Designing a helical binder for an arthropod elongation factor domain

The site on this target, a translation elongation factor EFTu/EF1A C-terminal domain-containing protein from Arthropoda, is made mostly of loops, where prolines, methionines and aromatic rings lie among acidic and basic side chains. A binder has to cover the greasy parts while accommodating the charges beside them. The starting design is an arginine-rich helical minibinder of 82 residues.

Target sequence: MVMAKPGTVKSHDHLETQVYVLSKEEGGRPKPFTSYFQPQMFCLTWDTSCQVTIPDKEMVMPGEDSKLILRLFKPMVIEQGQRFTLRDGMQTLGTGVVTKILPSLKEDDRQQLLEGKKAREKRLAAQSAKN

Starting binder: SRRRRRLRREKARVLARIDRSFRRAYRRMKRRIRSPEALRMARHVRRLKRFKVMSSGSIREARRQERRFDRFLRRLERYYRQ

Predicted starting complex, target first:
Amino acid sequence: MVMAKPGTVKSHDHLETQVYVLSKEEGGRPKPFTSYFQPQMFCLTWDTSCQVTIPDKEMVMPGEDSKLILRLFKPMVIEQGQRFTLRDGMQTLGTGVVTKILPSLKEDDRQQLLEGKKAREKRLAAQSAKN
Amino acid sequence: SRRRRRLRREKARVLARIDRSFRRAYRRMKRRIRSPEALRMARHVRRLKRFKVMSSGSIREARRQERRFDRFLRRLERYYRQ
Repeated sequence: MVMAKPGTVKSHDHLETQVYVLSKEEGGRPKPFTSYFQPQMFCLTWDTSCQVTIPDKEMVMPGEDSKLILRLFKPMVIEQGQRFTLRDGMQTLGTGVVTKILPSLKEDDRQQLLEGKKAREKRLAAQSAKN
Repeated sequence: SRRRRRLRREKARVLARIDRSFRRAYRRMKRRIRSPEALRMARHVRRLKRFKVMSSGSIREARRQERRFDRFLRRLERYYRQ
């Protein structure tokens, strides 16, 4: 259940968060990830894909916690202090809390985010076909 | 411009050292760690670090990126070691 304050329930697409990444023994995804990893963020009744940036280190390992910058593919209703879950497909990645709302992504930045996802998926598919 | 030339030259030196550190670590991991994932991650982070060095506005920041990359390589190898 989410408790909303008057004037604070807004859509946002750019978040600073603190996330605990489950270890393999805790049932989490057993692989480290780096910046530009694209999990799904689950919060309240919604979910959206997002792109991760790891500001303080080069990778996050299972069992670690980390500050993560999340760029959401769609603006979603959320506020500072909201808890959420990250997943990669069927695997739970971890749980976190929104620590700060960042300035909204500019339209060009949002366009590049969405185009980058499609291009990356195309490139990976083409690379697999060559093998 | 003299300052810009010096910065470019130092960045090139940092990039060369990053590439050497990468090659040495990559060969060790390929030999000792049989994880395609670890190798892909090493290549990915190298590309990001090279970009950060090339876009740095100072020699100090470029060298900081190099130190962070060396630490990353050690952490990556340690995590995937059996």

All structures and binding changes described here come from prediction, and none is measured. Each trial edits the binder and is compared with the baseline, the best design up to that point.

Q: Trial 1 makes L76V+Y79I in the binder's third helix. How does it fare?

A: Computed binding goes down. In the baseline, Leu76 rests against the target's Met59, while Tyr79 covers the target's Pro32, Met61 and Pro62 and hydrogen-bonds to the Pro30 backbone. The variant cannot be placed reliably. Both replacements are nonpolar but smaller, so they may fall short of this surface.

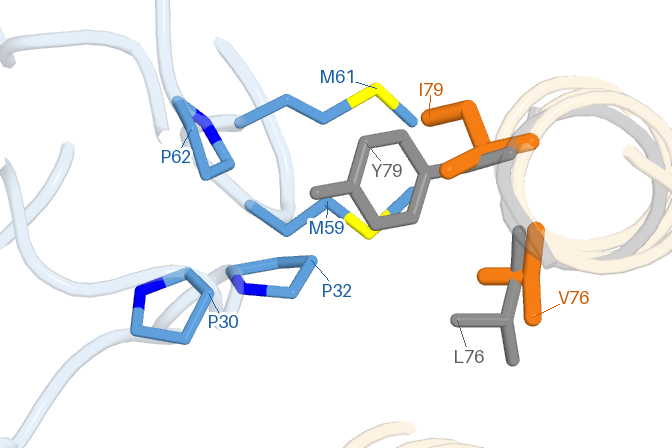
L76V+Y79I, laid onto the earlier pose near target Pro30, Pro32, Met59, Met61 and Pro62, with old side chains gray, new ones orange and target residues blue. Only one of the repeated predictions is pictured each time, with dashes for its possible hydrogen bonds; some don't hold up in repeat predictions, and the text doesn't count them.

Q: What happens with R68W+F72K, also in the third helix, in trial 2?

A: The predicted effect is strongly negative. Arg68 forms a salt bridge with the target's Glu58, and Phe72 lies against Glu58 and Met59. The variant has no dependable pose. Charge and ring effectively trade places, which probably suits neither spot, though their effects cannot be separated.

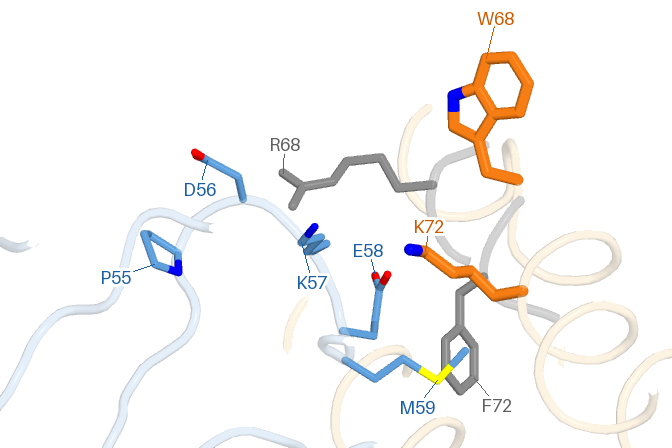
R68W+F72K beside target Asp56, Lys57, Glu58 and Met59.

Q: Trial 3 tries K49E in the second helix. What is the result?

A: It comes out far behind in the prediction. Lys49 leans on the target's Glu58 and pairs with its charge. With glutamate there, the binder's placement becomes uncertain, plausibly because an attraction has turned into a repulsion.

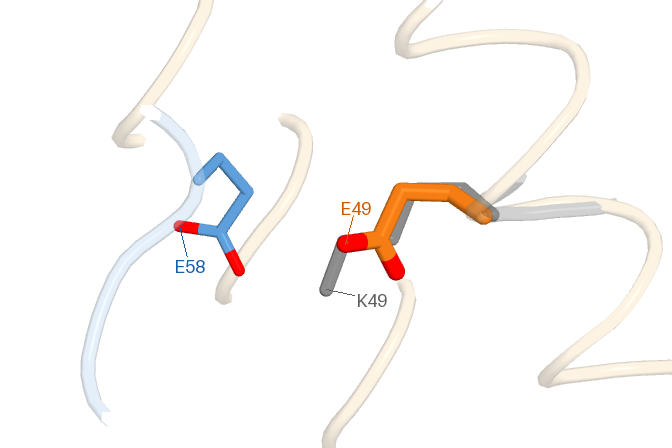
K49E, laid onto the earlier pose beside target Glu58.

Q: How does E37W+F72Q, spanning the second and third helices, do in trial 4?

A: It is far inferior by the score. Glu37 only grazes the target's Lys31 in this baseline, while Phe72 sits against Glu58 and Met59. No trustworthy pose emerges. Glutamine may be a poor cover for the methionine, but the bulky tryptophan could also be responsible.

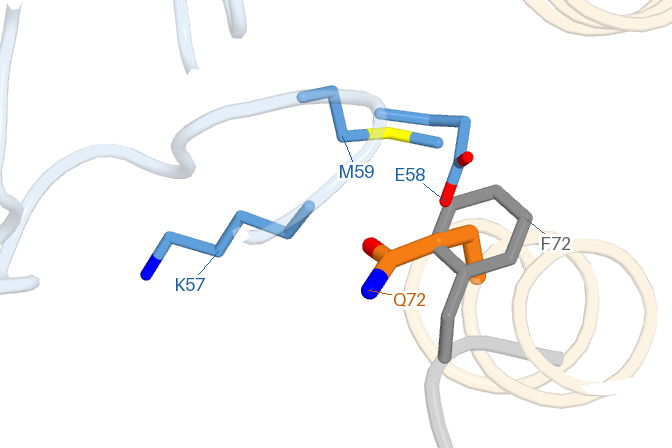
F72Q near target Lys57, Glu58 and Met59.

Q: Trial 5 makes Y79F, removing a hydroxyl from the third helix. Which way does the prediction move?

A: Computed binding goes up. Phe79 gives up tyrosine's hydrogen bond to the target's Pro30 backbone but keeps the ring against Pro32, Met61 and Pro62. This suggests that nonpolar coverage matters more here than the hydrogen bond. Y79F is carried forward.

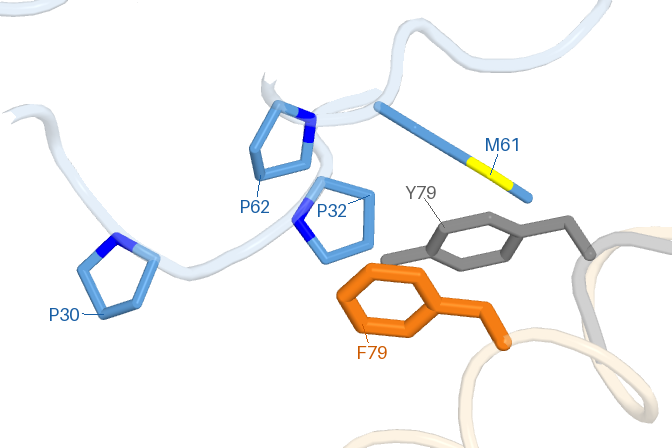
Y79F among target Pro30, Pro32, Met61 and Pro62.

Q: What does E37I, early in the second helix, do in trial 6?

A: It is computed to be highly unfavorable. In the new baseline, Glu37 lies against the target's Lys31 and makes a salt bridge with it. The isoleucine variant finds no reliable position. Like the earlier tryptophan, isoleucine cannot pair with lysine, so the acid is probably what counts.

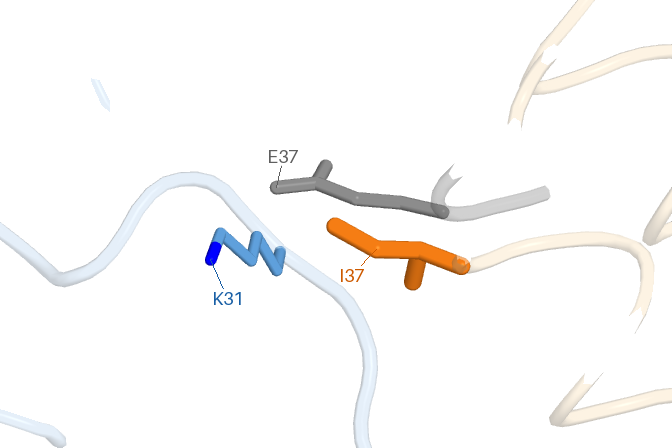
E37I beside target Lys31.

Q: Trial 7 returns to the second helix with K49P. What follows?

A: Computed binding goes down sharply. Proline cannot reproduce the salt bridge from Lys49 to the target's Glu58, and the pose becomes doubtful. Loss of the positive charge would explain both this result and K49E, and proline may distort the helix as well.

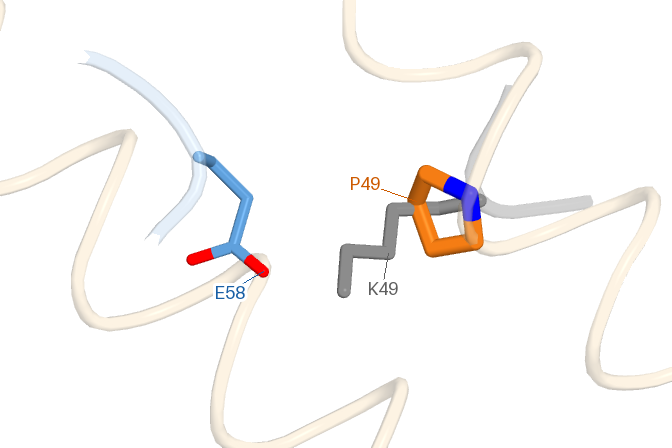
K49P, laid onto the earlier pose beside target Glu58.

Q: Trial 8 combines L48D+L76Y, in the second and third helices. How does the pair compare?

A: It comes out far behind in the prediction. Leu48 nestles against the target's Tyr36 and Leu76 against Met59, and the variant cannot be positioned with confidence. Aspartate is a poor partner for a ring face, and tyrosine may crowd the methionine. Either could account for the drop.

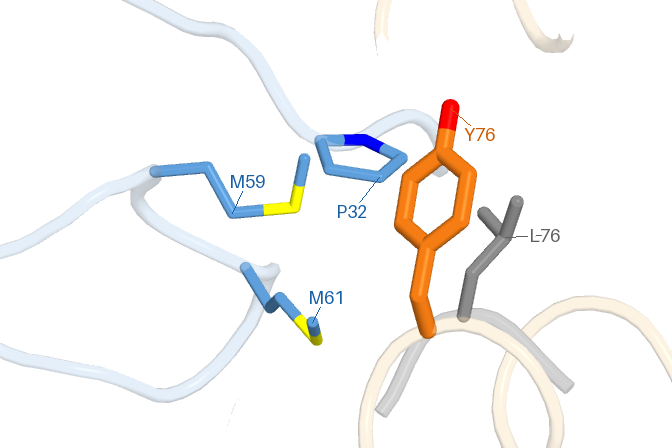
L76Y near target Pro32, Met59 and Met61.

Q: Where does R68Y+F79T, in the third helix, land in trial 9?

A: The predicted effect is heavily negative. In this baseline Arg68 bridges to the target's Glu58 and hydrogen-bonds to the Pro55 backbone, while Phe79 covers Pro32, Met61 and Pro62. The new pose is unreliable. Tyrosine lacks the charge and threonine the broad nonpolar face, so both may contribute.

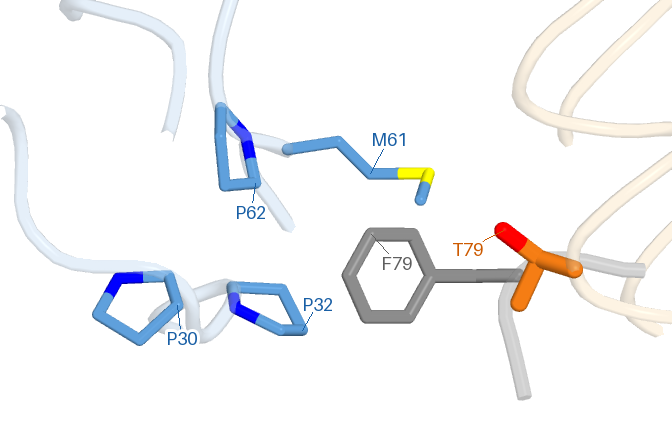
F79T near target Pro30, Pro32, Met61 and Pro62.

Q: Trial 10 places S55E late in the second helix. What is the effect?

A: Computed binding is essentially unchanged. Ser55 has a backbone hydrogen bond with the target's terminal Asn131, whereas Glu55 makes no lasting contact. That bond appears dispensable, and the baseline stays as it is.

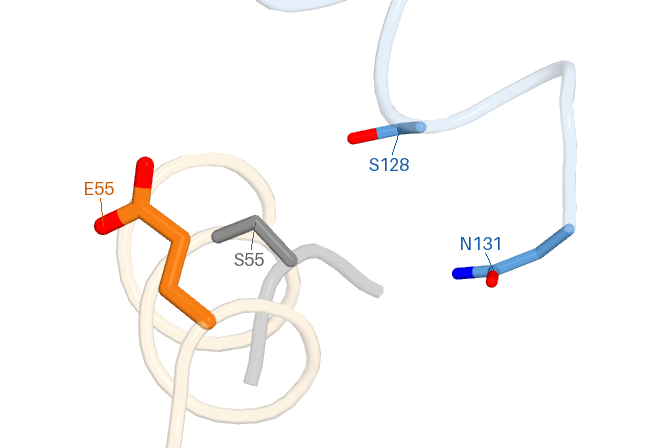
S55E near target Ser128 and Asn131.

Q: What comes of K11R+F72Y, in the first and third helices, in trial 11?

A: The variant is much inferior by the score. Lys11 merely brushes the target's Asn131, while Phe72 presses on Glu58 and Met59. Although both edits are conservative, no credible pose remains. The added hydroxyl at the interface is the likelier cause, but it is not tested alone.

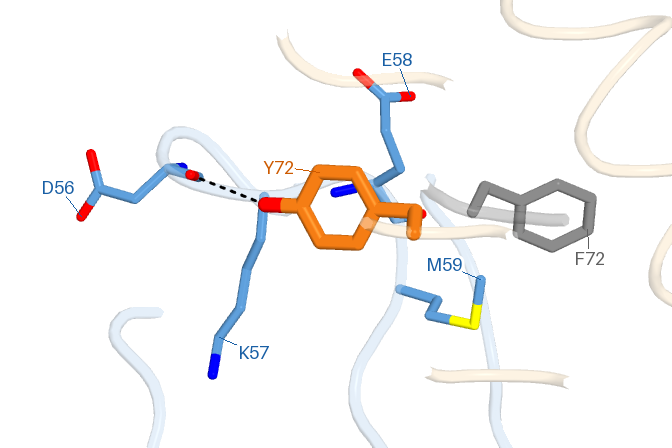
F72Y near target Asp56, Lys57, Glu58 and Met59.

Q: Trial 12 makes M41R+R75M, across the second and third helices. How does it turn out?

A: The exchange is computed to be very unfavorable. Met41 lies on the target's Pro32 and Thr34. Arg75, though near the like-charged Lys57, bridges to Glu64, rests on Met61 and hydrogen-bonds to the Met59 backbone. The variant's placement is uncertain, perhaps because a charge lands on a largely nonpolar patch while a salt bridge disappears.

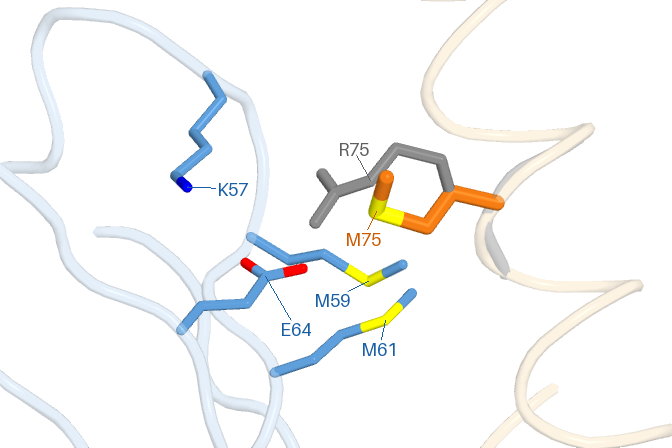
R75M, laid onto the earlier pose near target Lys57, Met59, Met61 and Glu64.

Q: How does S35D+H44T, in a loop and the second helix after it, fare in trial 13?

A: It comes out ahead in the prediction. The binder's Ser35 has no regular partner, but Asp35 forms a salt bridge with the target's Lys31. His44 lightly touches the target's Thr34 and Ser35, and Thr44 skims these and Tyr36. Elsewhere, binder Met41 gains contact with target Phe33 and binder Phe79 with target Lys31, while binder Arg47 loses its bridge to target Glu121. The new charge pair or closer seating could explain the gain, so neither edit takes sole credit. Both join the baseline.

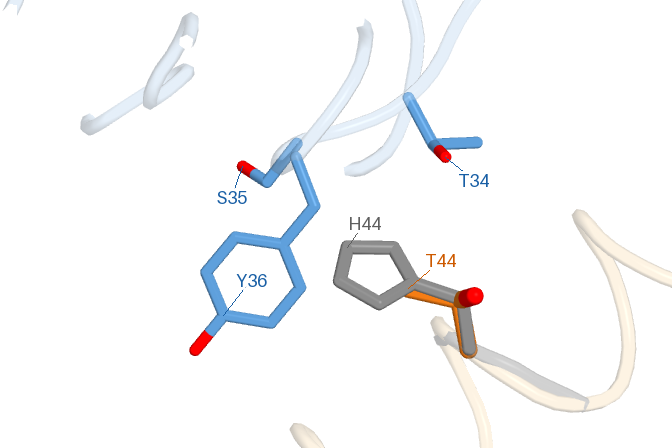
H44T near target Thr34, Ser35 and Tyr36, with the old binder laid onto the new pose.

Q: Trial 14 tries F51H+M54S in the second helix. What does the prediction say?

A: The predicted effect is positive. Neither position has a consistent target contact before or after the change to more polar side chains, so the contacts do not explain the gain. Both edits are carried forward.

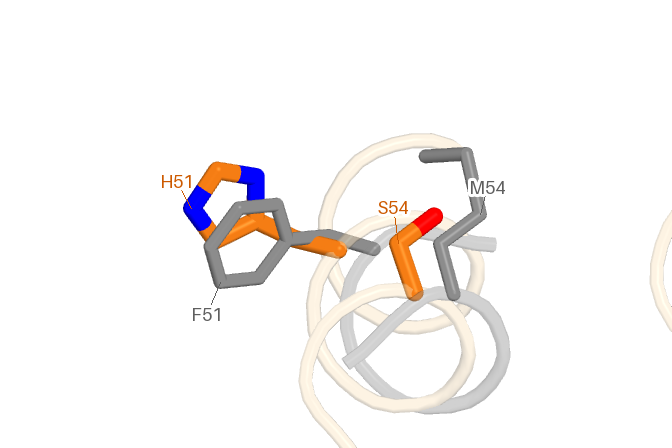
F51H+M54S, with no target residue close enough to be drawn.

Q: What does G57S, in the loop after the second helix, do in trial 15?

A: It is about level by the score. Neither Gly57 nor Ser57 engages the target steadily, which fits the lack of change. The baseline keeps its glycine.

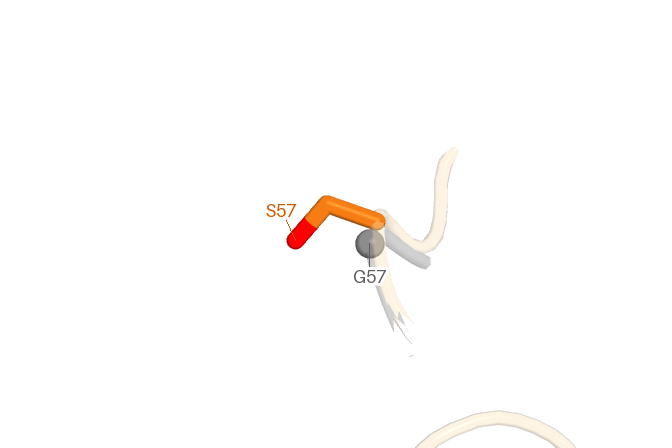
G57S, with no target residue close enough to be drawn.

Q: Trial 16 pairs L48N+R75L, in the second and third helices. What is the outcome?

A: Computed binding goes down steeply. Leu48 sits firmly against the target's Tyr36, which Asn48 hardly reaches. Arg75 rests on Met61 and bridges to Glu64, whereas Leu75 only skims Met59 and Met61. Looser packing and the missing salt bridge are likely causes, in unknown proportions.

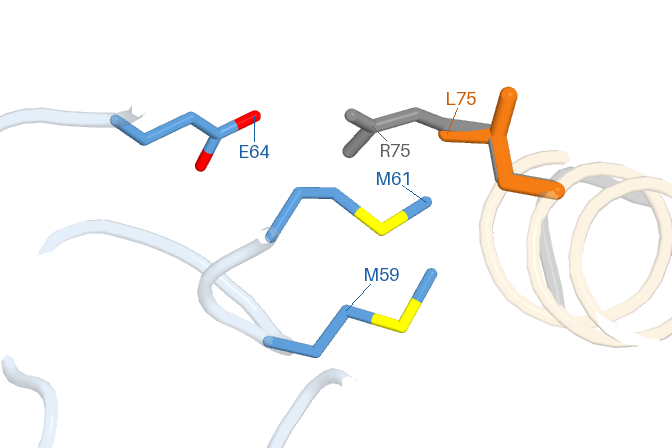
R75L near target Met59, Met61 and Glu64.

The best design overall is that of trial 14, carrying S35D+H44T+F51H+M54S+Y79F. It is far superior to the start by the score, and its interface is predicted with confidence.

Final binder: SRRRRRLRREKARVLARIDRSFRRAYRRMKRRIRDPEALRMARTVRRLKRHKVSSSGSIREARRQERRFDRFLRRLERFYRQ

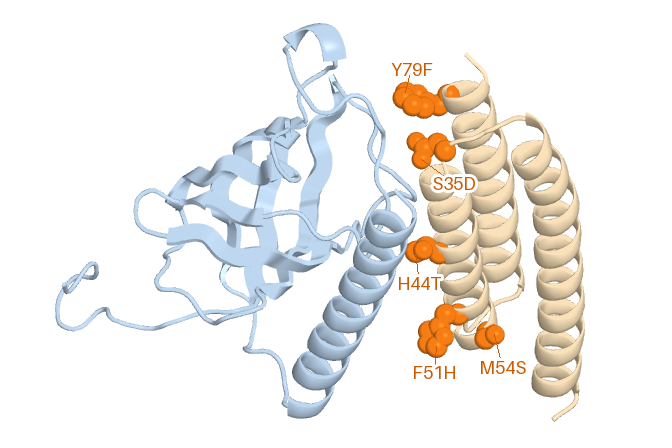
The final complex, with the target pale blue, the binder pale orange and side chains that differ from the start as orange spheres.

The predictions favor a binder whose second and third helices bring nonpolar side chains to the target's loops, with opposite charges around them. Binder Phe79 covers target Lys31, Pro32 and Met61, and is preferred to tyrosine. Binder Met41 lies along target Pro32, Phe33 and Thr34, with binder Val45 and Tyr80 adjoining. Binder Leu48 and Thr44 meet target Tyr36, and binder Phe72 and Leu76 meet target Met59.

Among the charges, the predictions favor positive side chains at binder 49 and 68 for target Glu58, and at binder 75 for target Glu64. They favor acids at binder 37, which finally pairs with target Arg29 and Lys31, and probably at binder 35, also facing Lys31. Single edits support the choices at 37, 49 and 79, while the others rest on paired edits and modelled contacts.

The changes to avoid, by these predictions, are removing or reversing those charges, putting proline at binder 49, making binder 41, 48 or 72 more polar, and probably resizing Leu76 or dropping the ring at 79. Binder positions 55 and 57 appear indifferent to the edits tried.